Target, a DUF6388 family protein from an unclassified Pseudomonas: MYGSNNVSQKALLKFIAQRPWIVQQLKALKVRPVDSRAALDDDQVFHISRLIDDEASAAGMASWELMLILESDSPSDLRELQIKAHQELAEMVDMEWHDYCQLNGLDFK

Starting design, an 80-residue minibinder: MSESEREKRLEGAQFAKMAAWVFKQAAEKAEEEGESPEEVRMYYDRLETFQSLVEELLREEGDITYEEVKDVVRRVFRRR

Co-folded model of the target and the binder:
Amino acid sequence: MYGSNNVSQKALLKFIAQRPWIVQQLKALKVRPVDSRAALDDDQVFHISRLIDDEASAAGMASWELMLILESDSPSDLRELQIKAHQELAEMVDMEWHDYCQLNGLDFK
Amino acid sequence: MSESEREKRLEGAQFAKMAAWVFKQAAEKAEEEGESPEEVRMYYDRLETFQSLVEELLREEGDITYEEVKDVVRRVFRRR
């Protein structure tokens, strides 16, 4: 992985890079233009995150799912990111992986 | 807010979004299966809790930390 950005910032930057019209939407909201050489500020993060939420809702998916799609480099990478995210939540709540998958209707074996 | 703190809040927001998604799925499934209104209400209350945490984590005015989000998730999942 390239290494200087965390996983969430990578998704936000990729979202904008794939959607040139977002530049005008951010400008209309008086949000500072994205500079690929600089980290996003709080105002940029807030507004881009809301736009991601809107697109996810329109596509019938959860916002966190779209974030992982944006972060992924391939379908197999996406599958690994999804498994890791679910495993992290299962660990946090002390749920056996098998039970977690059954509860949530997941088949990751 | 520092760049390191912002990254941690984004990670917390992602985690809170996942927790919200889990409770949304549980609420919808409980409704489909005809579970008690109390059980359904519990899942929707938890959903609202995590949706509120996401907003707080993404606002510059928020005071909650990633570790506090983890503690909330652990308490809510293990309560009753």
């Amino acid at each position: 992985m390239y290494g200087s950005n965390n996983v969430s910032q990578k998704a936000l930057l990729k979202f904008i890079a794939q959607r040139p019209w977002i530049v005008q939407q951010l400008k209309a909201l008086k949000v500072r233009p994205v500079d690929s050489r600089a980290a996003l500020d709080d105002d940029q993060v807030f507004h881009i995150s809301r736009l991601i939420d809107d697109e996810a809702s329109a596509a019938g998916m959860a916002s966190w799912e779209l974030m992982l799609i944006l972060e992924s480099d391939s379908p197999s990478d996406l599958r690994e990111l999804q498994i890791k995210a679910h495993q992290e939540l299962a660990e946090m709540v002390d749920m056996e992986w098998h039970d977690y998958c059954q509860l949530n209707g997941l088949d990751f074996k | 807010m520092s760049e390191s703190e912002r990254e941690k809040r984004l990670e917390g927001a992602q985690f809170a979004k996942m927790a919200a998604w889990v409770f949304k799925q549980a609420a919808e499934k409980a409704e489909e299966e005809g579970e008690s209104p109390e059980e359904v209400r519990m899942y929707y209350d938890r959903l609202e809790t995590f949706q509120s945490l996401v907003e707080e984590l993404l606002r510059e005015e928020g005071d909650i930390t990633y570790e506090e989000v983890k503690d909330v998730v652990r308490r809510v999942f293990r309560r009753r």

The site is mostly helical. The binder's first helix lies against target W64, A85, H86 and L89, its third meets target M92 and V93, and its N-terminal loop reaches target A39 to V45. All structures and binding outcomes here are computed, and none has been measured. Each mutant is compared with its parent, the best design so far.

## L58T and Y66F

Binder L58, in helix 2, grazes target V45, F46 and S49, while Y66, in helix 3, brushes target E88. Is binding preserved with L58T and Y66F?

No, it is predicted to fall, and the mutant has no reliable pose. Such light contacts explain little, though threonine may suit the helix less well than leucine.

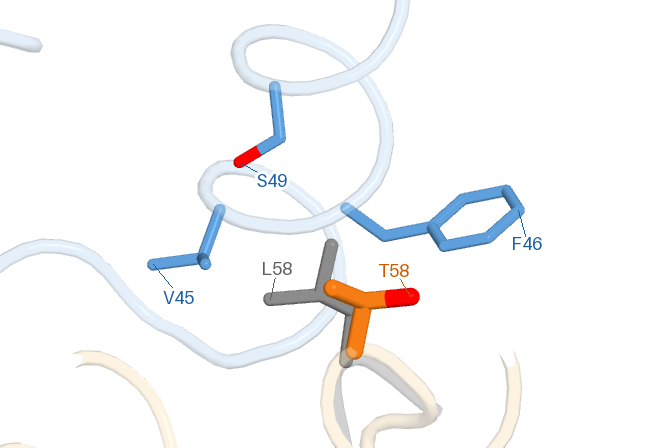
L58T on the parent's pose near target V45, F46 and S49, with the old side chain gray, the new one orange and target residues blue. Only one of the repeated predictions is pictured each time, with dashes for its possible hydrogen bonds; the text follows the consensus of the predictions, so the two can differ.

## L10V and F77Y

Binder L10, in the N-terminal loop, rests on target V45, and F77, in helix 3, on target V93. What is the effect of L10V and F77Y?

The prediction is unfavourable, with no clear placement on the target. Valine may be too short, or tyrosine's hydroxyl unwelcome beside a nonpolar partner.

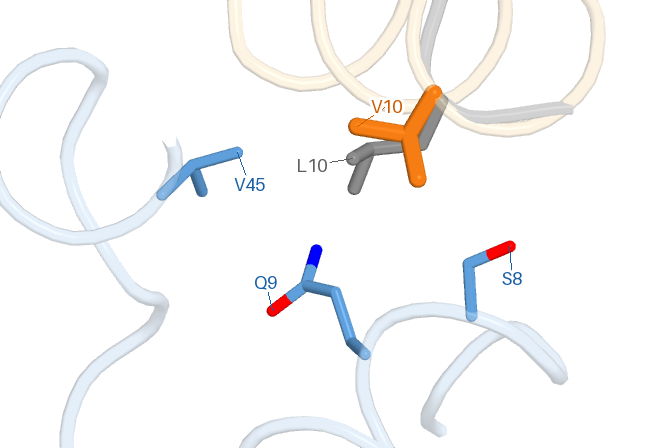
L10V on the parent's pose, with target S8, Q9 and V45.

## F15Y and M18N

In helix 1, binder F15 lies against target E88, L89 and M92, and M18 against target W64, A85 and H86. Do F15Y and M18N make a poorer binder?

Yes, the model expects a poorer one and cannot place it confidently. Both edits bring polar groups to a largely greasy surface, where shedding water is probably costly.

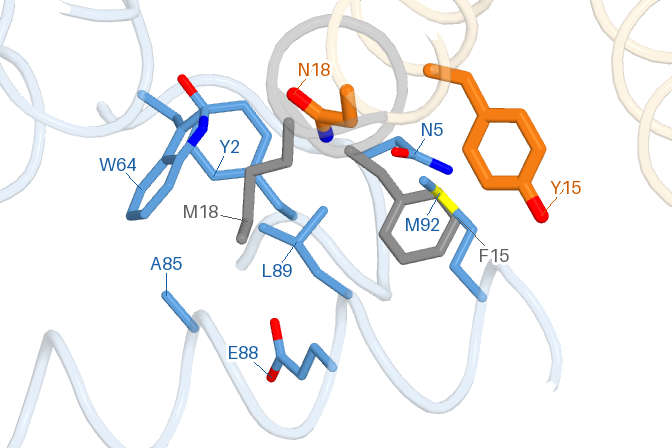
M18N and F15Y, with target W64, A85, E88, L89 and M92.

## E7R and L10R

In the N-terminal loop, binder E7 skims target Q9 and L10 sits on target V45. Which way do E7R and L10R push binding?

Downward, in the prediction, leaving the pose uncertain. Putting a charge in place of leucine's hydrophobic contact is a plausible cause, though E7R may contribute.

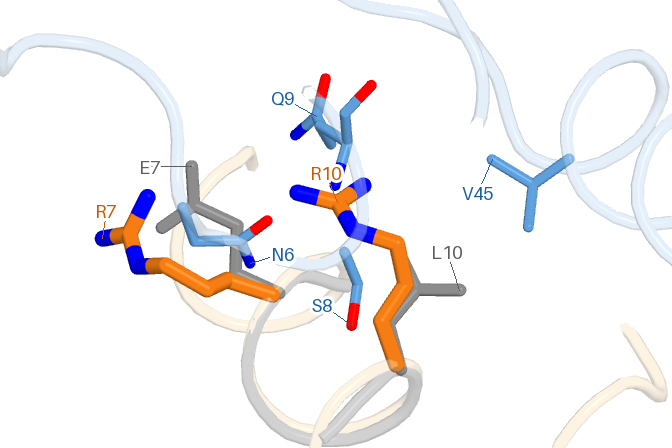
L10R and E7R on the parent's pose, with target N6, S8, Q9 and V45.

## E11K and W21M

Binder E11, in the same loop, hardly reaches target N6, while W21, in helix 1, presses on target A62, W64 and H86. Could E11K and W21M boost affinity?

No, computed binding drops and no convincing pose emerges. Methionine probably cannot replace tryptophan's broad ring, but the charge reversal could also matter.

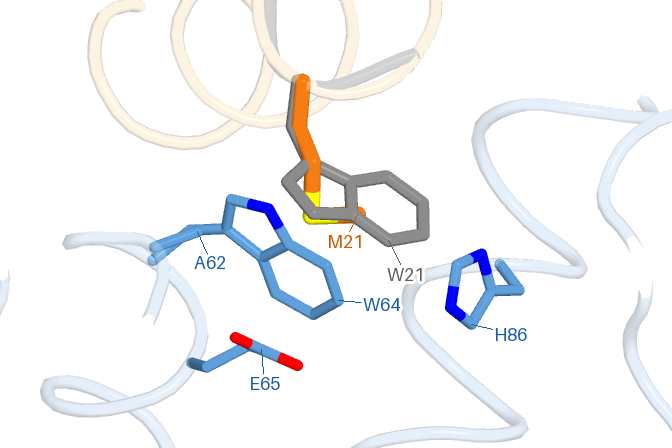
W21M on the parent's pose, with target A62, W64, E65 and H86.

## E7K and F15G

Binder E7 lies at the fringe by target Q9, and F15 covers target E88, L89 and M92. What should we expect from E7K and F15G?

Binding is predicted to be impaired, without a dependable pose. Glycine removes the whole ring and tends to loosen helices, making it the likelier culprit.

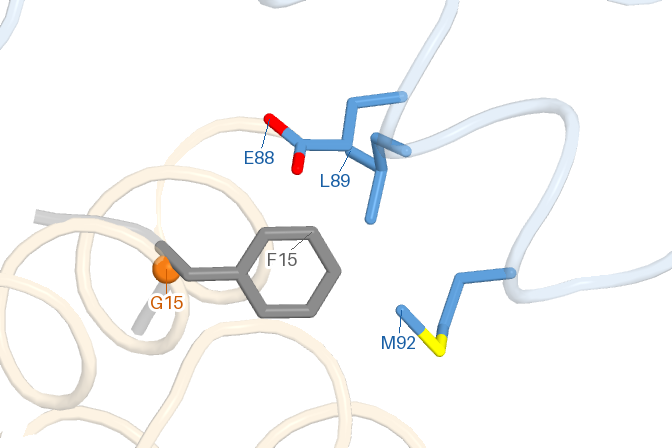
F15G on the parent's pose, with target E88, L89 and M92.

## K17G and M18P

In helix 1, binder K17 forms a salt bridge with target D53, and M18 meets target W64, A85 and H86. Does binding survive K17G and M18P?

It is predicted to weaken, and the model settles on no pose. Glycine cannot make the salt bridge, and pairing it with proline probably disrupts the helix.

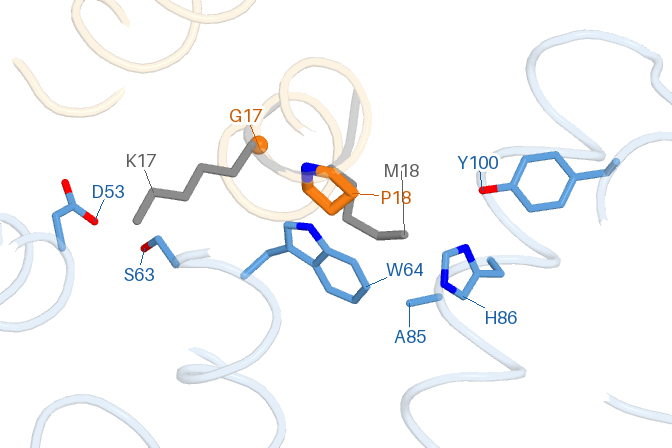
M18P and K17G on the parent's pose, with target D53, W64, A85 and H86.

## Q14I and L58V

Binder Q14, in helix 1, leans on target W64 and hydrogen-bonds to its backbone, while L58 grazes target V45, F46 and S49. How do Q14I and L58V affect binding?

Unfavourably, by prediction, with no trustworthy pose. Isoleucine cannot supply glutamine's side-chain hydrogen bond, and both new residues branch near the backbone, which may strain their helices.

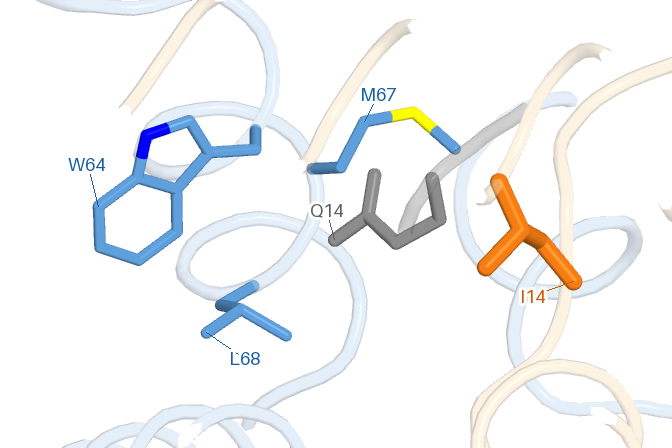
Q14I on the parent's pose, with target W64, M67 and L68.

## M18L and E61R

Binder M18 touches target W64, A85 and H86, whereas E61, in helix 2, has no lasting target contact. Is the mutant with M18L and E61R a poorer binder?

No, it is predicted to be better, and it becomes the parent. L18 keeps target W64 and A85, and R61 makes no steady contact either. The pose shifts: binder L10 gains target W64 and L68, and Q14 hydrogen-bonds to target S63, while binder E3 and R6 lose contacts with target A39 to D41. Leucine may fit here by staying nonpolar and helix-friendly, unlike asparagine or proline, but its effect is not separated from E61R's.

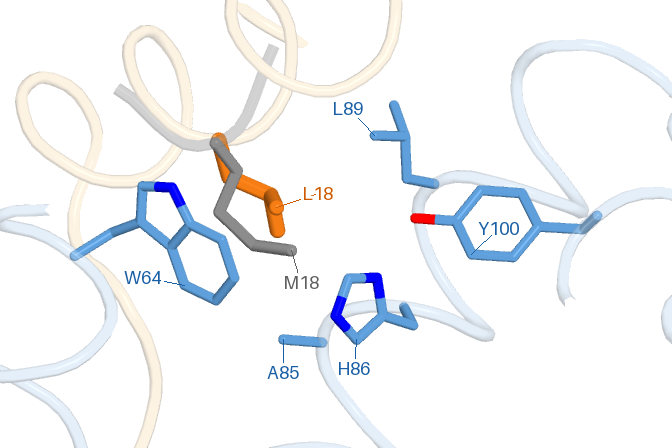
M18L, with target W64, A85, H86, L89 and Y100.

## K8E and V73F

Binder K8, in the N-terminal loop, now forms salt bridges with target D73 and D77, despite the like charge of target K10 nearby. Binder V73, in helix 3, touches target L89. In which direction do K8E and V73F move binding?

Sharply downward, the model predicts, and it finds no secure pose. Glutamate is likely repelled by the aspartates, and phenylalanine may be too large for valine's space.

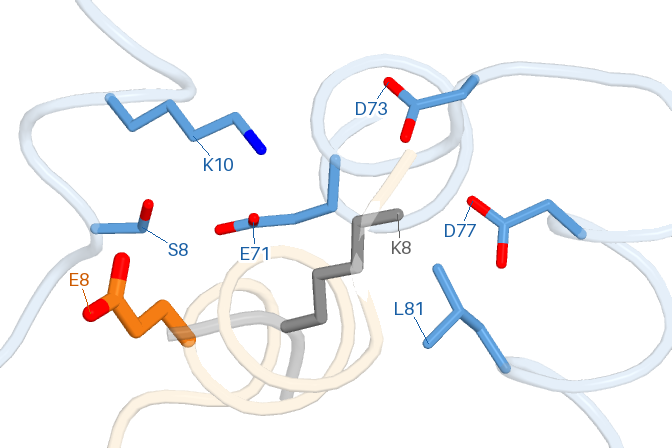
K8E on the parent's pose, with target K10, E71, D73 and D77.

## K70E and R74K

In helix 3, binder K70 lies on target M92, which R74 only just reaches. Could K70E and R74K strengthen binding?

Yes, predicted binding improves, and both edits carry forward. E70 and K74 each rest on target M92, while binder F15 and Y66 pick up packing against target E88. Since either charge at position 70 touches the methionine, the side chain's carbon stem probably makes that contact. The gain may reflect a closer overall fit.

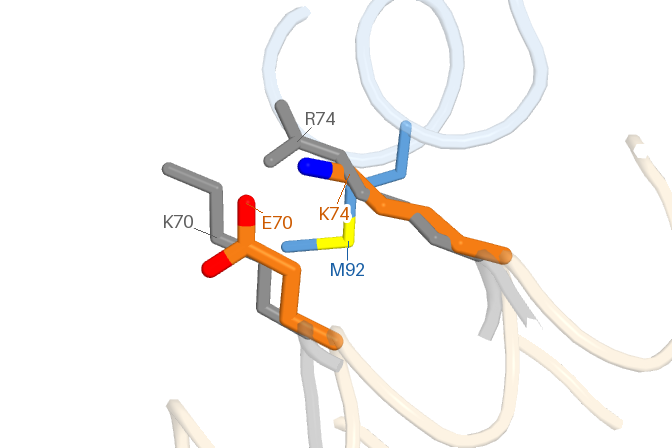
K70E and R74K, with target M92.

## I64Y and E70L

Binder I64, in the loop before helix 3, brushes target N6, and E70 sits on target M92. What is the expected outcome of I64Y and E70L?

Predicted binding is greatly impaired, with no credible pose. The contacts do not explain this, since leucine should suit methionine. Tyrosine might disturb the loop, or exposed position 70 might need a polar tip.

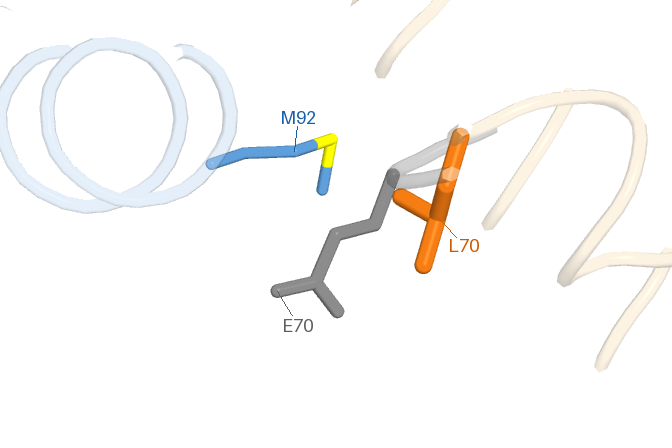
E70L, with target M92.

## Q14F and V73Y

Binder Q14 nestles against target S63, W64 and M67, hydrogen-bonding to S63 and the W64 backbone. Binder V73 meets target L89 and M92. Is binding retained with Q14F and V73Y?

No, it is predicted to drop steeply, and the placement becomes unreliable. Like isoleucine, phenylalanine cannot make glutamine's hydrogen bonds, and a ring at binder position 73 may again crowd the interface.

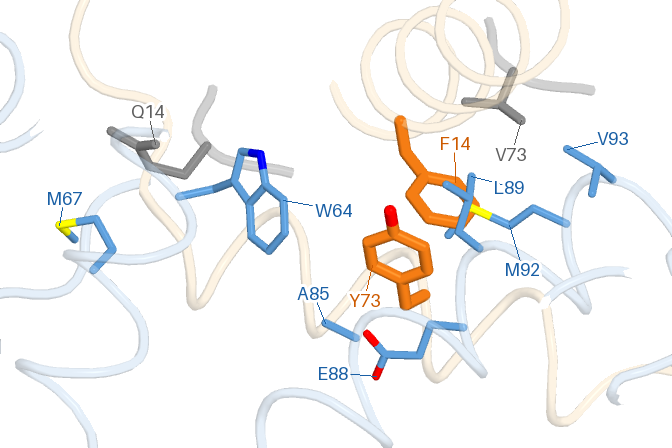
Q14F and V73Y on the parent's pose, with target W64, M67, L89 and M92.

## E7M and A26E

Binder E7 now has no persistent target contact, and A26, in helix 1, touches target L103. What do E7M and A26E do to binding?

It suffers, according to the model. M7 reaches target E80 and L81, E26 stays on target L103, and binder E11 gains target S8, but binder Y66 loses target E88. The added contacts evidently do not compensate, perhaps because a charge sits poorly beside leucine.

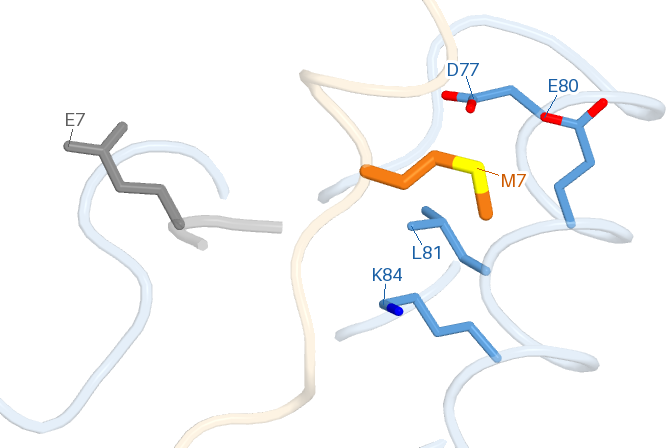
E7M, with the parent laid onto the new pose, beside target D77, E80, L81 and K84.

## R9K and V22F

Binder R9, in the N-terminal loop, skims target E71, K84 and E88, while V22, in helix 1, contacts target L89, Y100 and N104. Do R9K and V22F give a weaker binder?

No, the prediction is a stronger one, which becomes the parent. K9 remains peripheral, but F22 spreads across target L89, V93, M95, Y100 and L103. Binder W21 gains target H86, while binder A19 and A26 lose target L89 and L103, respectively. The ring probably fills a hydrophobic hollow that valine only partly occupies, though R9K may share the credit.

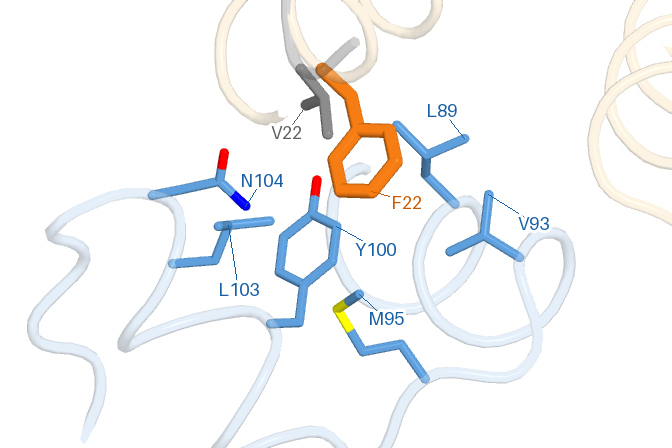
V22F, with target L89, V93, M95, Y100, L103 and N104.

## K8E and Q25R

Binder K8, still near target K10, pairs with target D73 and D77, lies on target L81 and hydrogen-bonds through its backbone to target K84. Binder Q25, in helix 1, grazes target N104. Where do K8E and Q25R take binding?

Far downward, in the prediction. R25 gains a hydrogen bond to the backbone of target L103 and rests on target N104, but E8 merely brushes target E71. Both K8E mutants fare much worse, suggesting that the lost salt bridges dominate.

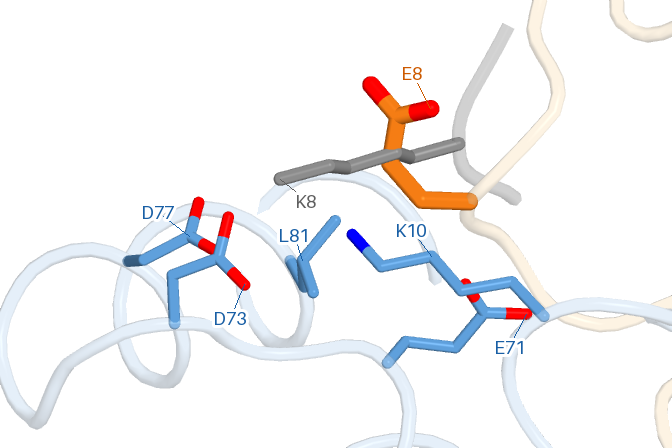
K8E, with target K10, E71, D73, D77 and L81.

## What the target wants

The best design carries R9K, M18L, V22F, E61R, K70E and R74K. It is predicted to bind far better than the start, with a confidently modelled interface.

Its sequence: MSESEREKKLEGAQFAKLAAWFFKQAAEKAEEEGESPEEVRMYYDRLETFQSLVEELLRERGDITYEEVEDVVKRVFRRR

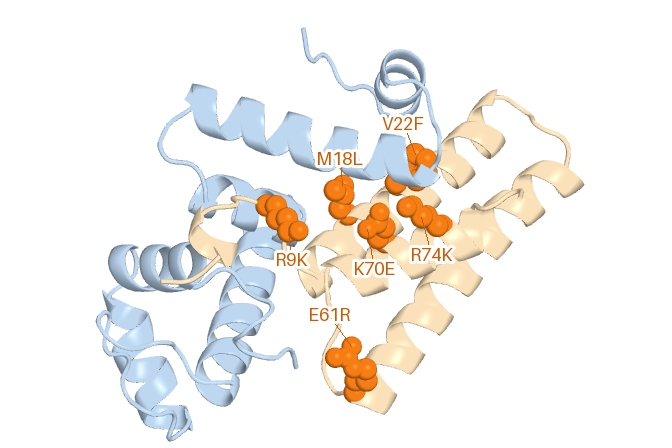
The final complex, with the target pale blue, the binder pale orange and side chains that differ from the start as orange spheres.

The predictions favor a hydrophobic face on binder helix 1: F15 on target L89 and M92, L18 on target W64, A85 and L89, W21 on target W64 and H86, and F22 among target V93, M95, Y100 and L103. Binder L10 extends this face to target L68. From helix 3, a compact V73 and aromatic F77 cover target L89, M92 and V93, flanked by long, polar-tipped residues at binder positions 70 and 74.

Around that core, the model favors a positive charge at binder position 8 for target D73 and D77, another at 17 for target D53, and a hydrogen-bonding side chain at 14 for the target's W64 backbone.

Because the edits come in pairs, these preferences are inferences. On the binder, the predictions argue against an acid at position 8, a large ring at 73, nonpolar replacements at 14, smaller or more polar residues on the hydrophobic face, and glycine or proline within helix 1.